A tyrosine stands on one helix of Xaa-Pro dipeptidase, a bacterial enzyme, offering a ring to lean against and a hydroxyl to hydrogen bond with. Around it lies a mostly helical surface of hydrophobic and charged side chains, the site for an 82-residue minibinder. All structures and effects here are what a structure prediction model expects, and real binding may differ.

The target sequence is: MSTSLPQEFSQLEHLVDEWAIEDGHERYVKRVNSSMEEIQSFYDQVFPYAEEAVAYVDKFDYSEPLPDDVANLRNLLYSLITVSLAVELWNQPRVKHSANTILTRVS

The starting binder is: SDYEKALEILKKLLKEYKKKKKKLSKKEVKEIIKELKELPVYEEYKEQIISIVKYWSKEPSSKRALLYLKIFIMEVEEDAKN

A model of the two together, with the target as the first chain:
């Protein structure tokens, strides 16, 4: 019985309770309250599966609610994007204002 | 809606780059950034947009940018339902 994620992604099941967060603001809060060690660990575990996970979720019809295990997988992918800049650009959980100052002036 | 406008642009971009299946030039990446910055909901999604831009600018392969673009579209679709 798959309780948390589709069988194909069972190696990620231990991340679901902490990181499969449905609300975008709560994903941000999780990121800024985590250590870089926790963020890097999450990133390193999910990123190798991300392409396959996106392809898997793409097979589902968005006009209907997703099964809970597929919704959890999708929410892990959202957390991956949420932390991606912290890992790949900032090397810290919070934004570096020098990196983002130019982009914020568009508004 | 602003979300539907954003989805239209993002899905068009995804379709174009799936067809090419080739590395994007620096010029092409800059034009995509320019278009994304004009999205009505840009401020809400700017961290996701910056992530996509980072890969397109630094790594001329489109593979990672396409991956993040797909995930970003999924997020905008979910937000549009609200």
């Amino acid at each position: 019985m798959s309780t948390s994620l589709p069988q194909e992604f069972s190696q990620l099941e231990h991340l679901v309770d902490e990181w499969a967060i449905e609300d975008g603001h709560e994903r941000y809060v999780k990121r800024v309250n985590s250590s870089m060690e926790e963020i890097q660990s999450f990133y390193d575990q999910v990123f190798p599966y991300a392409e396959e996970a996106v392809a898997y979720v793409d097979k589902f019809d968005y006009s209907e609610p997703l099964p809970d295990d597929v919704a959890n997988l999708r929410n892990l992918l959202y957390s991956l994007i949420t932390v991606s800049l912290a890992v790949e650009l900032w090397n810290q959980p919070r934004v570096k204002h020098s990196a983002n100052t130019i982009l914020t002036r568009v508004s | 809606s602003d979300y539907e406008k954003a989805l239209e642009i993002l899905k068009k971009l995804l379709k174009e780059y799936k067809k090419k299946k080739k590395k994007l030039s620096k010029k092409e990446v800059k034009e995509i950034i320019k278009e994304l910055k004009e999205l009505p909901v840009y401020e809400e999604y700017k961290e996701q947009i910056i992530s996509i831009v980072k890969y397109w600018s630094k790594e001329p392969s489109s593979k990672r940018a396409l991956l993040y673009l797909k995930i970003f579209i999924m997020e905008v679709e979910e937000d549009a339902k609200n």

That tyrosine is the target's Tyr78, and the binder meets the site with its third and fourth helices. Each mutant is made from the best design so far, the incumbent, and compared with it. Mutated residues always belong to the binder, and the partners they touch to the target.

What happens with lysine in place of Gln48, which rests against Ile81 from helix 3, and arginine in place of Lys81, which hydrogen bonds to the backbone of Tyr62 from helix 4?

Prediction: Binding is expected to improve, and this mutant becomes the incumbent. Lys48 keeps the Ile81 contact despite the like charge of the target's Arg27 nearby, and Arg81 lies against Tyr62. Arginine's flat tip suits an aromatic neighbor, though either mutation could be responsible.

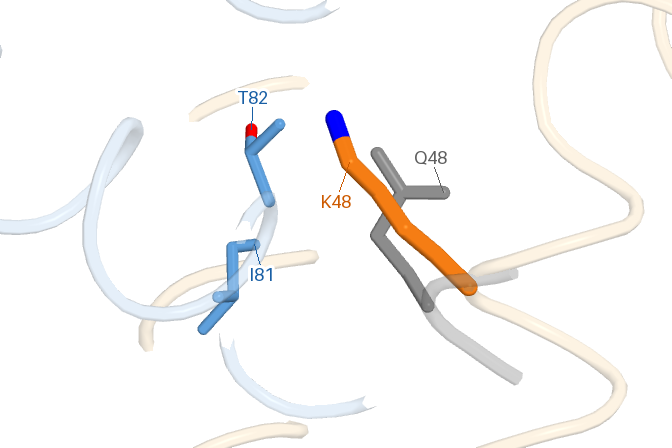
Lysine in place of Gln48 near the target's Ile81 and Thr82, with the old side chain gray, the new one orange and target residues blue. Only one of the repeated predictions is pictured each time, with dashes for its possible hydrogen bonds; some don't hold up in repeat predictions, and the text doesn't count them.

The binder's Tyr55 and Tyr68 both hydrogen bond to Glu88, and Tyr68 also bonds to Tyr43 and touches Phe47, Ile81 and Ser84. What about phenylalanine in place of Tyr55 and arginine in place of Tyr68?

Prediction: Predicted binding is essentially unchanged, so the incumbent stays. Phe55 still lies against Glu88 and Leu89, while Arg68 keeps Ile81 and forms a salt bridge with Glu88, perhaps offsetting the lost hydrogen bonds.

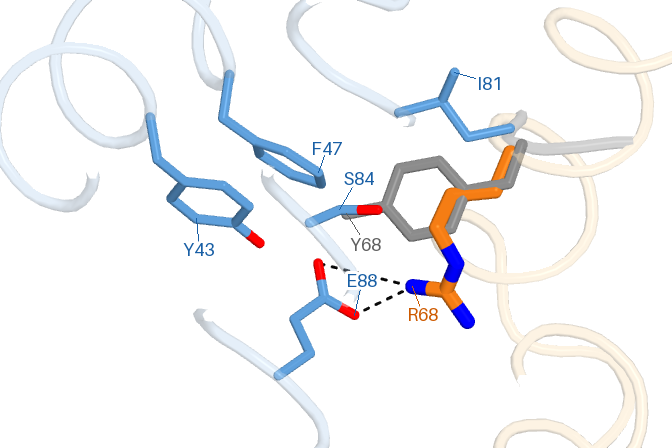
Arginine in place of Tyr68, with the target's Tyr43, Phe47, Ile81, Ser84 and Glu88.

On helix 4, Phe72 only grazes Ile81, and Glu77 only grazes Tyr62. What follows from proline in place of Phe72 and aspartate in place of Glu77?

Prediction: The mutant is far less likely to bind, by the model, which cannot place it reliably. Proline is the likelier cause, since it interrupts a helix's backbone hydrogen bonding.

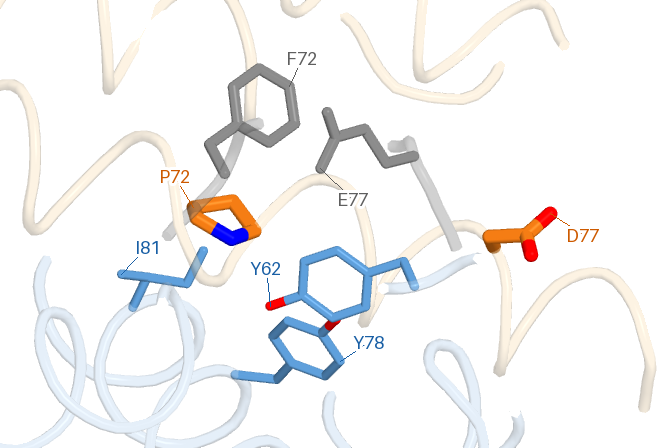
Proline in place of Phe72 and aspartate in place of Glu77, laid onto the incumbent's pose beside the target's Tyr62, Tyr78 and Ile81.

Suppose we put isoleucine in place of Glu47, which pairs with Arg31 and touches Leu85, and alanine in place of Glu78, which pairs with Arg74 and hydrogen bonds to Tyr78, close to the like-charged Glu22. How does the binder fare?

Prediction: The pair is expected to hurt. Ile47 touches Leu85 and Trp90, but Ala78 scarcely reaches Tyr78. The added hydrophobic contact probably cannot repay the lost salt bridges.

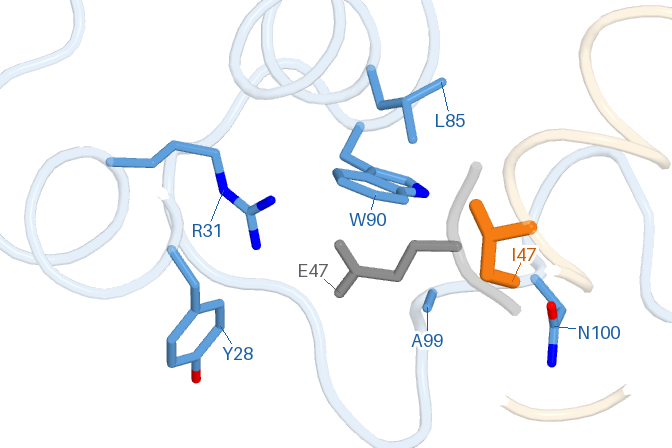
Isoleucine in place of Glu47, with the target's Arg31, Leu85 and Trp90.

The binder's Leu67 sits against Ala50, Glu51 and Val54, and its Ile71 among Val54, Leu77, Tyr78 and Ile81. What of arginine in place of Leu67 and tyrosine in place of Ile71?

Prediction: These mutations are predicted to impair binding. Tyr71 keeps its neighbors and hydrogen bonds to Asp58, but Arg67 retains only Val54, and the binder shifts. This largely hydrophobic patch seems to prefer compact side chains.

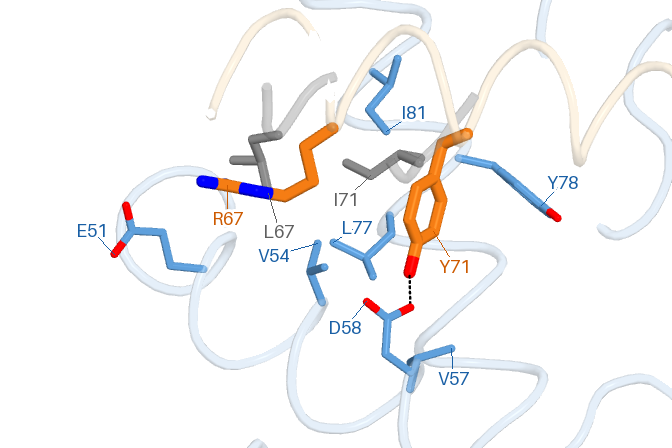
Tyrosine in place of Ile71 and arginine in place of Leu67, with the target's Glu51, Val54, Asp58, Leu77, Tyr78 and Ile81.

What does tyrosine do in place of Met74, which touches Val54 and Val57 and makes a backbone hydrogen bond with Tyr78?

Prediction: Predicted binding is reduced. Tyr74 bonds to Asp58 and touches Val57, Arg74 and Tyr78, but loses Val54 and the backbone bond, while the binder's Tyr55 and Tyr68 give up contacts too. Flexible methionine probably fits better than a rigid ring.

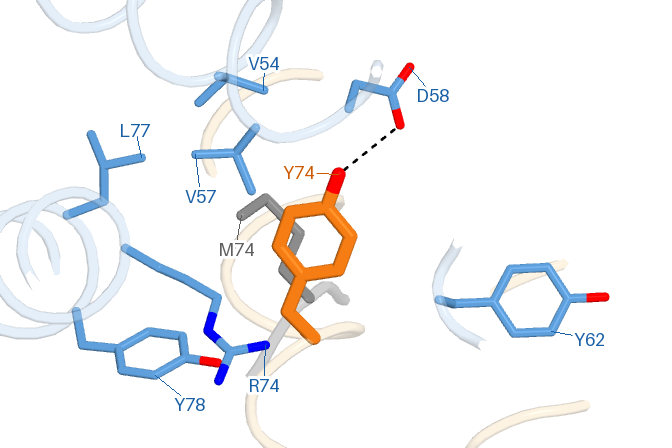
Tyrosine in place of Met74, with the target's Val54, Val57, Asp58, Arg74 and Tyr78.

The binder's Glu75 forms a salt bridge with Arg27 and leans on Tyr78. What would phenylalanine in place of Glu75 do?

Prediction: It is expected to reduce affinity sharply. Phe75 still touches Tyr78, but the Arg27 pairing goes, the binder shifts, and its Glu47 parts from Arg31. The ring may be too bulky for this spot.

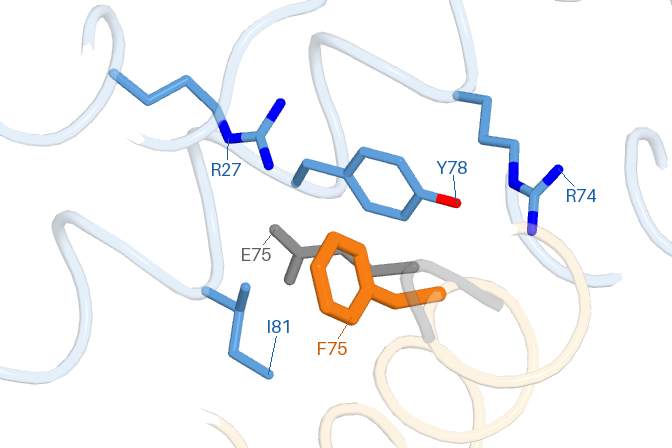
Phenylalanine in place of Glu75, with the target's Arg27, Arg74, Tyr78 and Ile81.

Consider arginine in place of Lys46, which has no lasting partner, and proline in place of Glu78, the partner of Arg74 and Tyr78. Which way does it go?

Prediction: By the model, this mutant is less likely to bind. Arg46 touches Leu103 and bonds to its backbone, but Pro78 holds nothing steadily. Losing the glutamate's bonds, and perhaps distorting the helix, probably outweighs the gain.

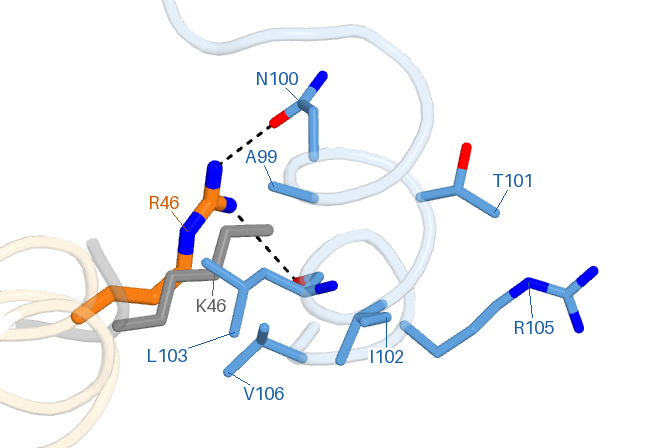
Arginine in place of Lys46, with the target's Ile102, Leu103 and Arg105.

What if aspartate goes in place of Glu75, beside Arg27 and Tyr78, and tyrosine in place of Glu78, beside Arg74 and Tyr78?

Prediction: Predicted binding is greatly reduced. Asp75 keeps the Arg27 salt bridge, while the new tyrosine bonds to Glu22 and touches Arg74 without pairing charges. That again suggests Glu78 matters, though the shorter aspartate may share the blame.

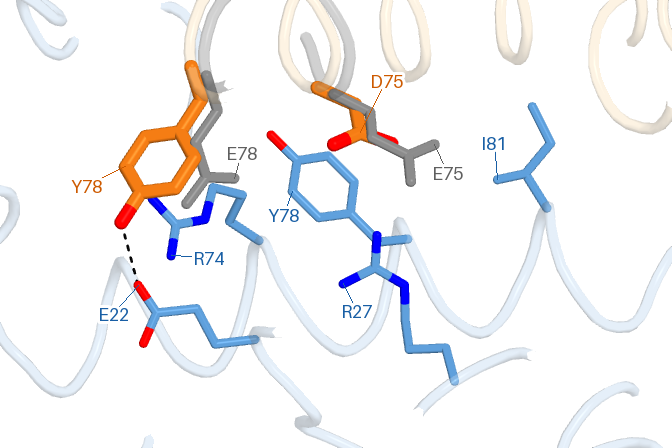
Tyrosine in place of Glu78 and aspartate in place of Glu75, with the target's Glu22, Arg27, Arg74 and Tyr78.

On helix 1, Lys15 has no regular contact with the target. What comes of glutamate in place of Lys15?

Prediction: The model expects little or no change in binding, and the incumbent stands. Glu15 also lies away from the interface, which presumably explains it.

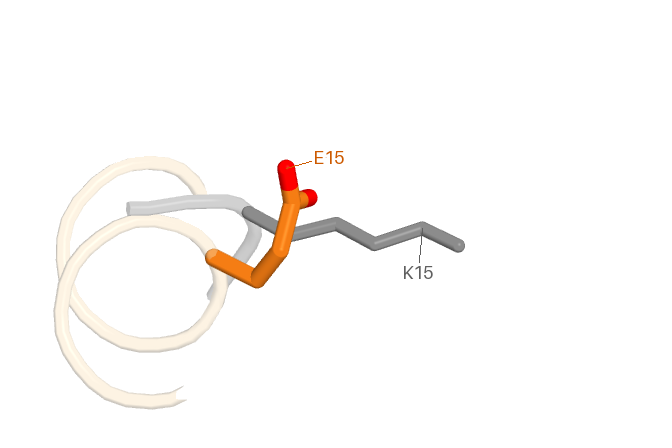
Glutamate in place of Lys15, with no target residue near enough to draw.

How about isoleucine in place of Ser51, which touches Leu85, together with aspartate in place of Glu77, which brushes Tyr62?

Prediction: The mutations are expected to enhance affinity, and both are carried forward. Ile51 lies against Leu85 and Glu88, and the binder's Ile50 now meets Leu85 too. Asp77 remains marginal, so fuller hydrophobic cover of Leu85 is the likely, though unisolated, cause.

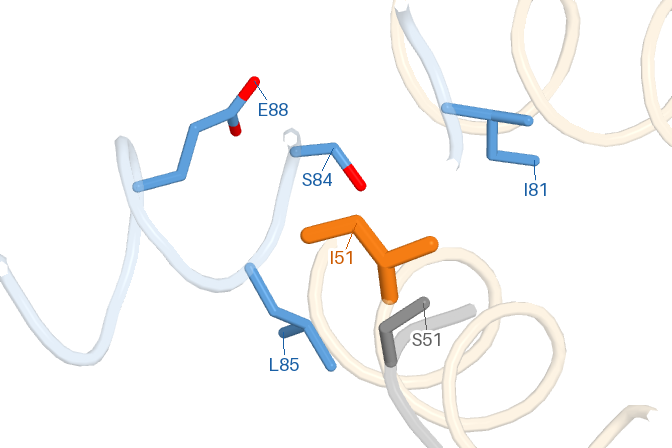
Isoleucine in place of Ser51, with the target's Ile81, Ser84, Leu85 and Glu88.

What is the effect of lysine in place of Glu75, still paired with Arg27 and resting on Tyr78?

Prediction: The swap is predicted to impair binding. Lys75 touches Tyr78 but brings positive charge close to Arg27, where repulsion is likely, and the binder's Ile71 loses Tyr78.

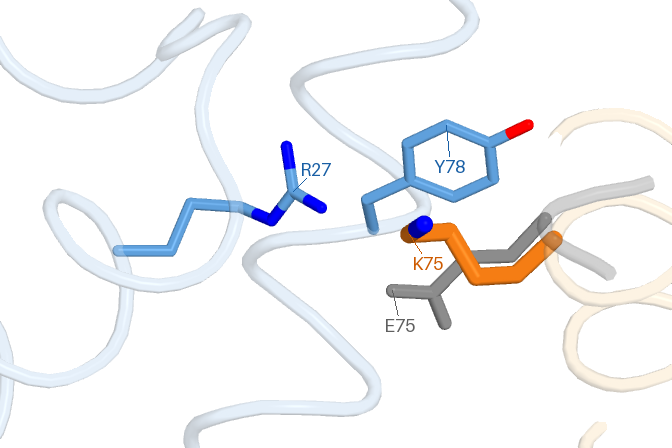
Lysine in place of Glu75, with the target's Arg27 and Tyr78.

And leucine in place of Phe72, which only skims Ile81?

Prediction: Predicted binding is improved, making this the new incumbent. Leu72 also only skims Ile81, so the contacts do not explain the gain.

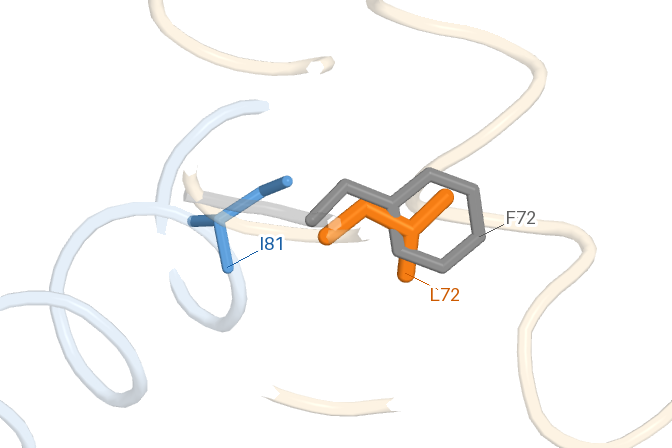
Leucine in place of Phe72, with the target's Ile81.

Take glutamine in place of Glu47, which pairs with Arg31 beside Leu85 and Trp90, and tyrosine in place of Glu75, which pairs with Arg27 beside Tyr78. What should we expect?

Prediction: This combination is expected to hurt badly. Gln47 keeps its hydrophobic neighbors, and Tyr75 touches Tyr78 and hydrogen bonds to Arg27, but the salt bridges vanish and the binder's Ile50 loses Leu85 and Leu103. Neutralizing position 47 and crowding position 75 may both contribute.

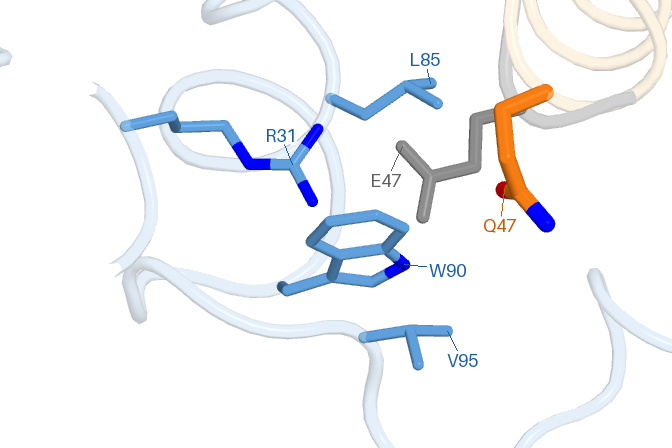
Glutamine in place of Glu47, with the target's Arg31, Leu85, Trp90 and Val95.

The binder's Arg64 lies against Phe47 and forms a salt bridge with Glu88, while its Lys70 touches Val54. What happens with methionine in place of each?

Prediction: Binding becomes much less likely, by the model, and no dependable placement emerges. Losing the charge partner of Glu88 is a plausible cause, but the mutations are not tested apart.

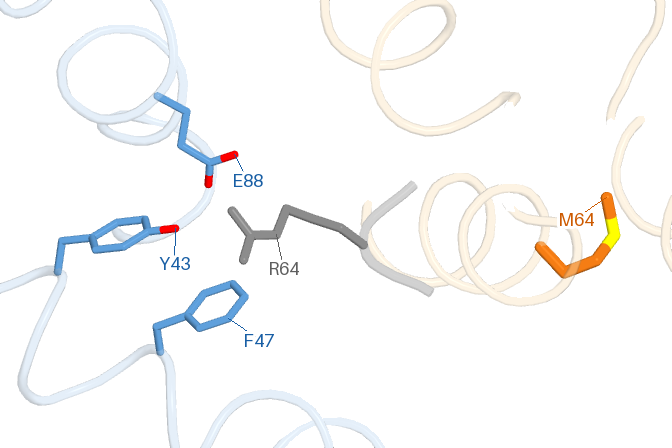
Methionine in place of Arg64, laid onto the incumbent's pose beside the target's Tyr43, Phe47 and Glu88.

What about arginine in place of Lys46, which by now touches Leu103, and arginine in place of Glu75, the partner of Arg27 and Tyr78?

Prediction: Together they are expected to reduce affinity. Arg46 hardly reaches Leu103, and Arg75 touches Tyr78 but sits near Arg27. As with lysine, like charges probably repel, and the binder's Ile71 again loses Tyr78.

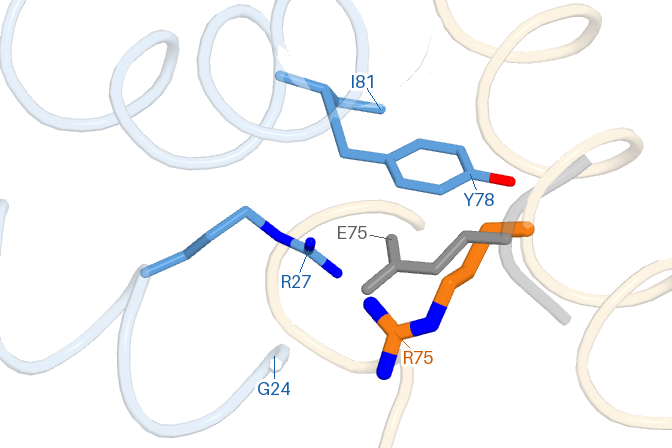
Arginine in place of Glu75, with the target's Gly24, Arg27, Tyr78 and Ile81.

What results from isoleucine in place of Leu24, a loop residue with no steady partner, and leucine in place of Glu75, beside Arg27 and Tyr78?

Prediction: The mutant is more likely to bind, by the model, and takes over as incumbent. Leu75 rests on Tyr78 without any salt bridge, and the binder's Ile51 picks up Ser84. The Arg27 pairing thus appears dispensable, perhaps because leucine covers the tyrosine with neither a bulky ring nor a positive charge. Ile24 stays off the interface, though its share is unknown.

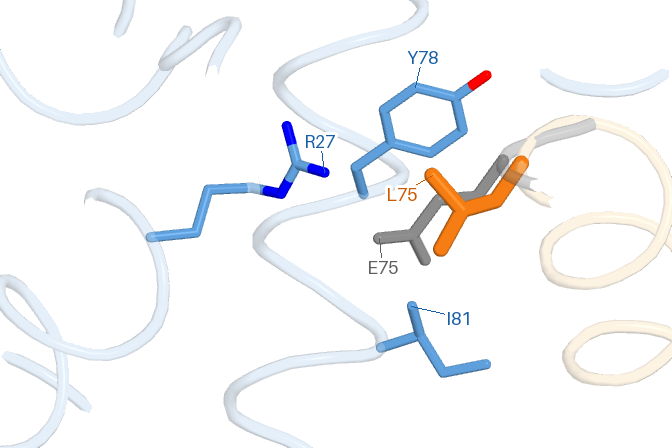
Leucine in place of Glu75, with the target's Arg27, Tyr78 and Ile81.

This last mutant is the best overall, predicted to bind far better than the start and with a confidently modelled interface. It carries Ile24, Lys48, Ile51, Leu72, Leu75, Asp77 and Arg81.

Its sequence is: SDYEKALEILKKLLKEYKKKKKKISKKEVKEIIKELKELPVYEEYKEKIIIIVKYWSKEPSSKRALLYLKILIMLVDEDARN

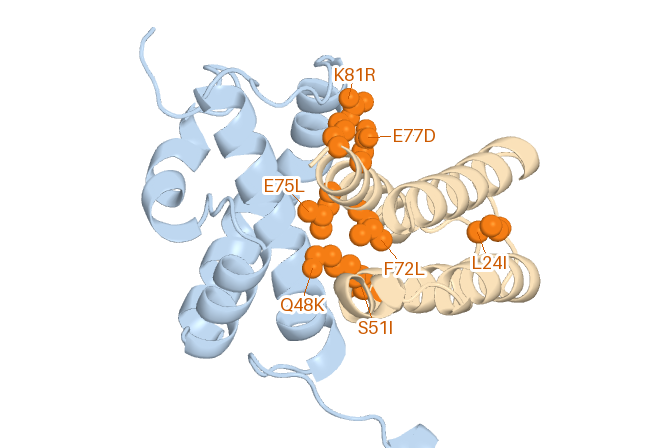
The final complex, target pale blue and binder pale orange, with side chains that differ from the start as orange spheres.

What, then, does this target want? The predictions favor aliphatic side chains in the middle of the interface: the binder's Ile51 on the target's Leu85, Leu67 on Phe47 and Ala50, Ile71 and Met74 between Val54 and Tyr78, and Leu75 on Tyr78. Around these they favor complementary charges, with the binder's Glu47 facing Arg31, Glu78 facing Arg74 and Arg64 facing Glu88, although the evidence for each comes from double mutants. The target's Glu88 appears to accept either tyrosine or arginine at binder position 68. The predictions argue against proline in helix 4, aromatic rings at binder positions 74 and 75 (and probably 71 and 78), and positive charge at position 75, next to the target's Arg27.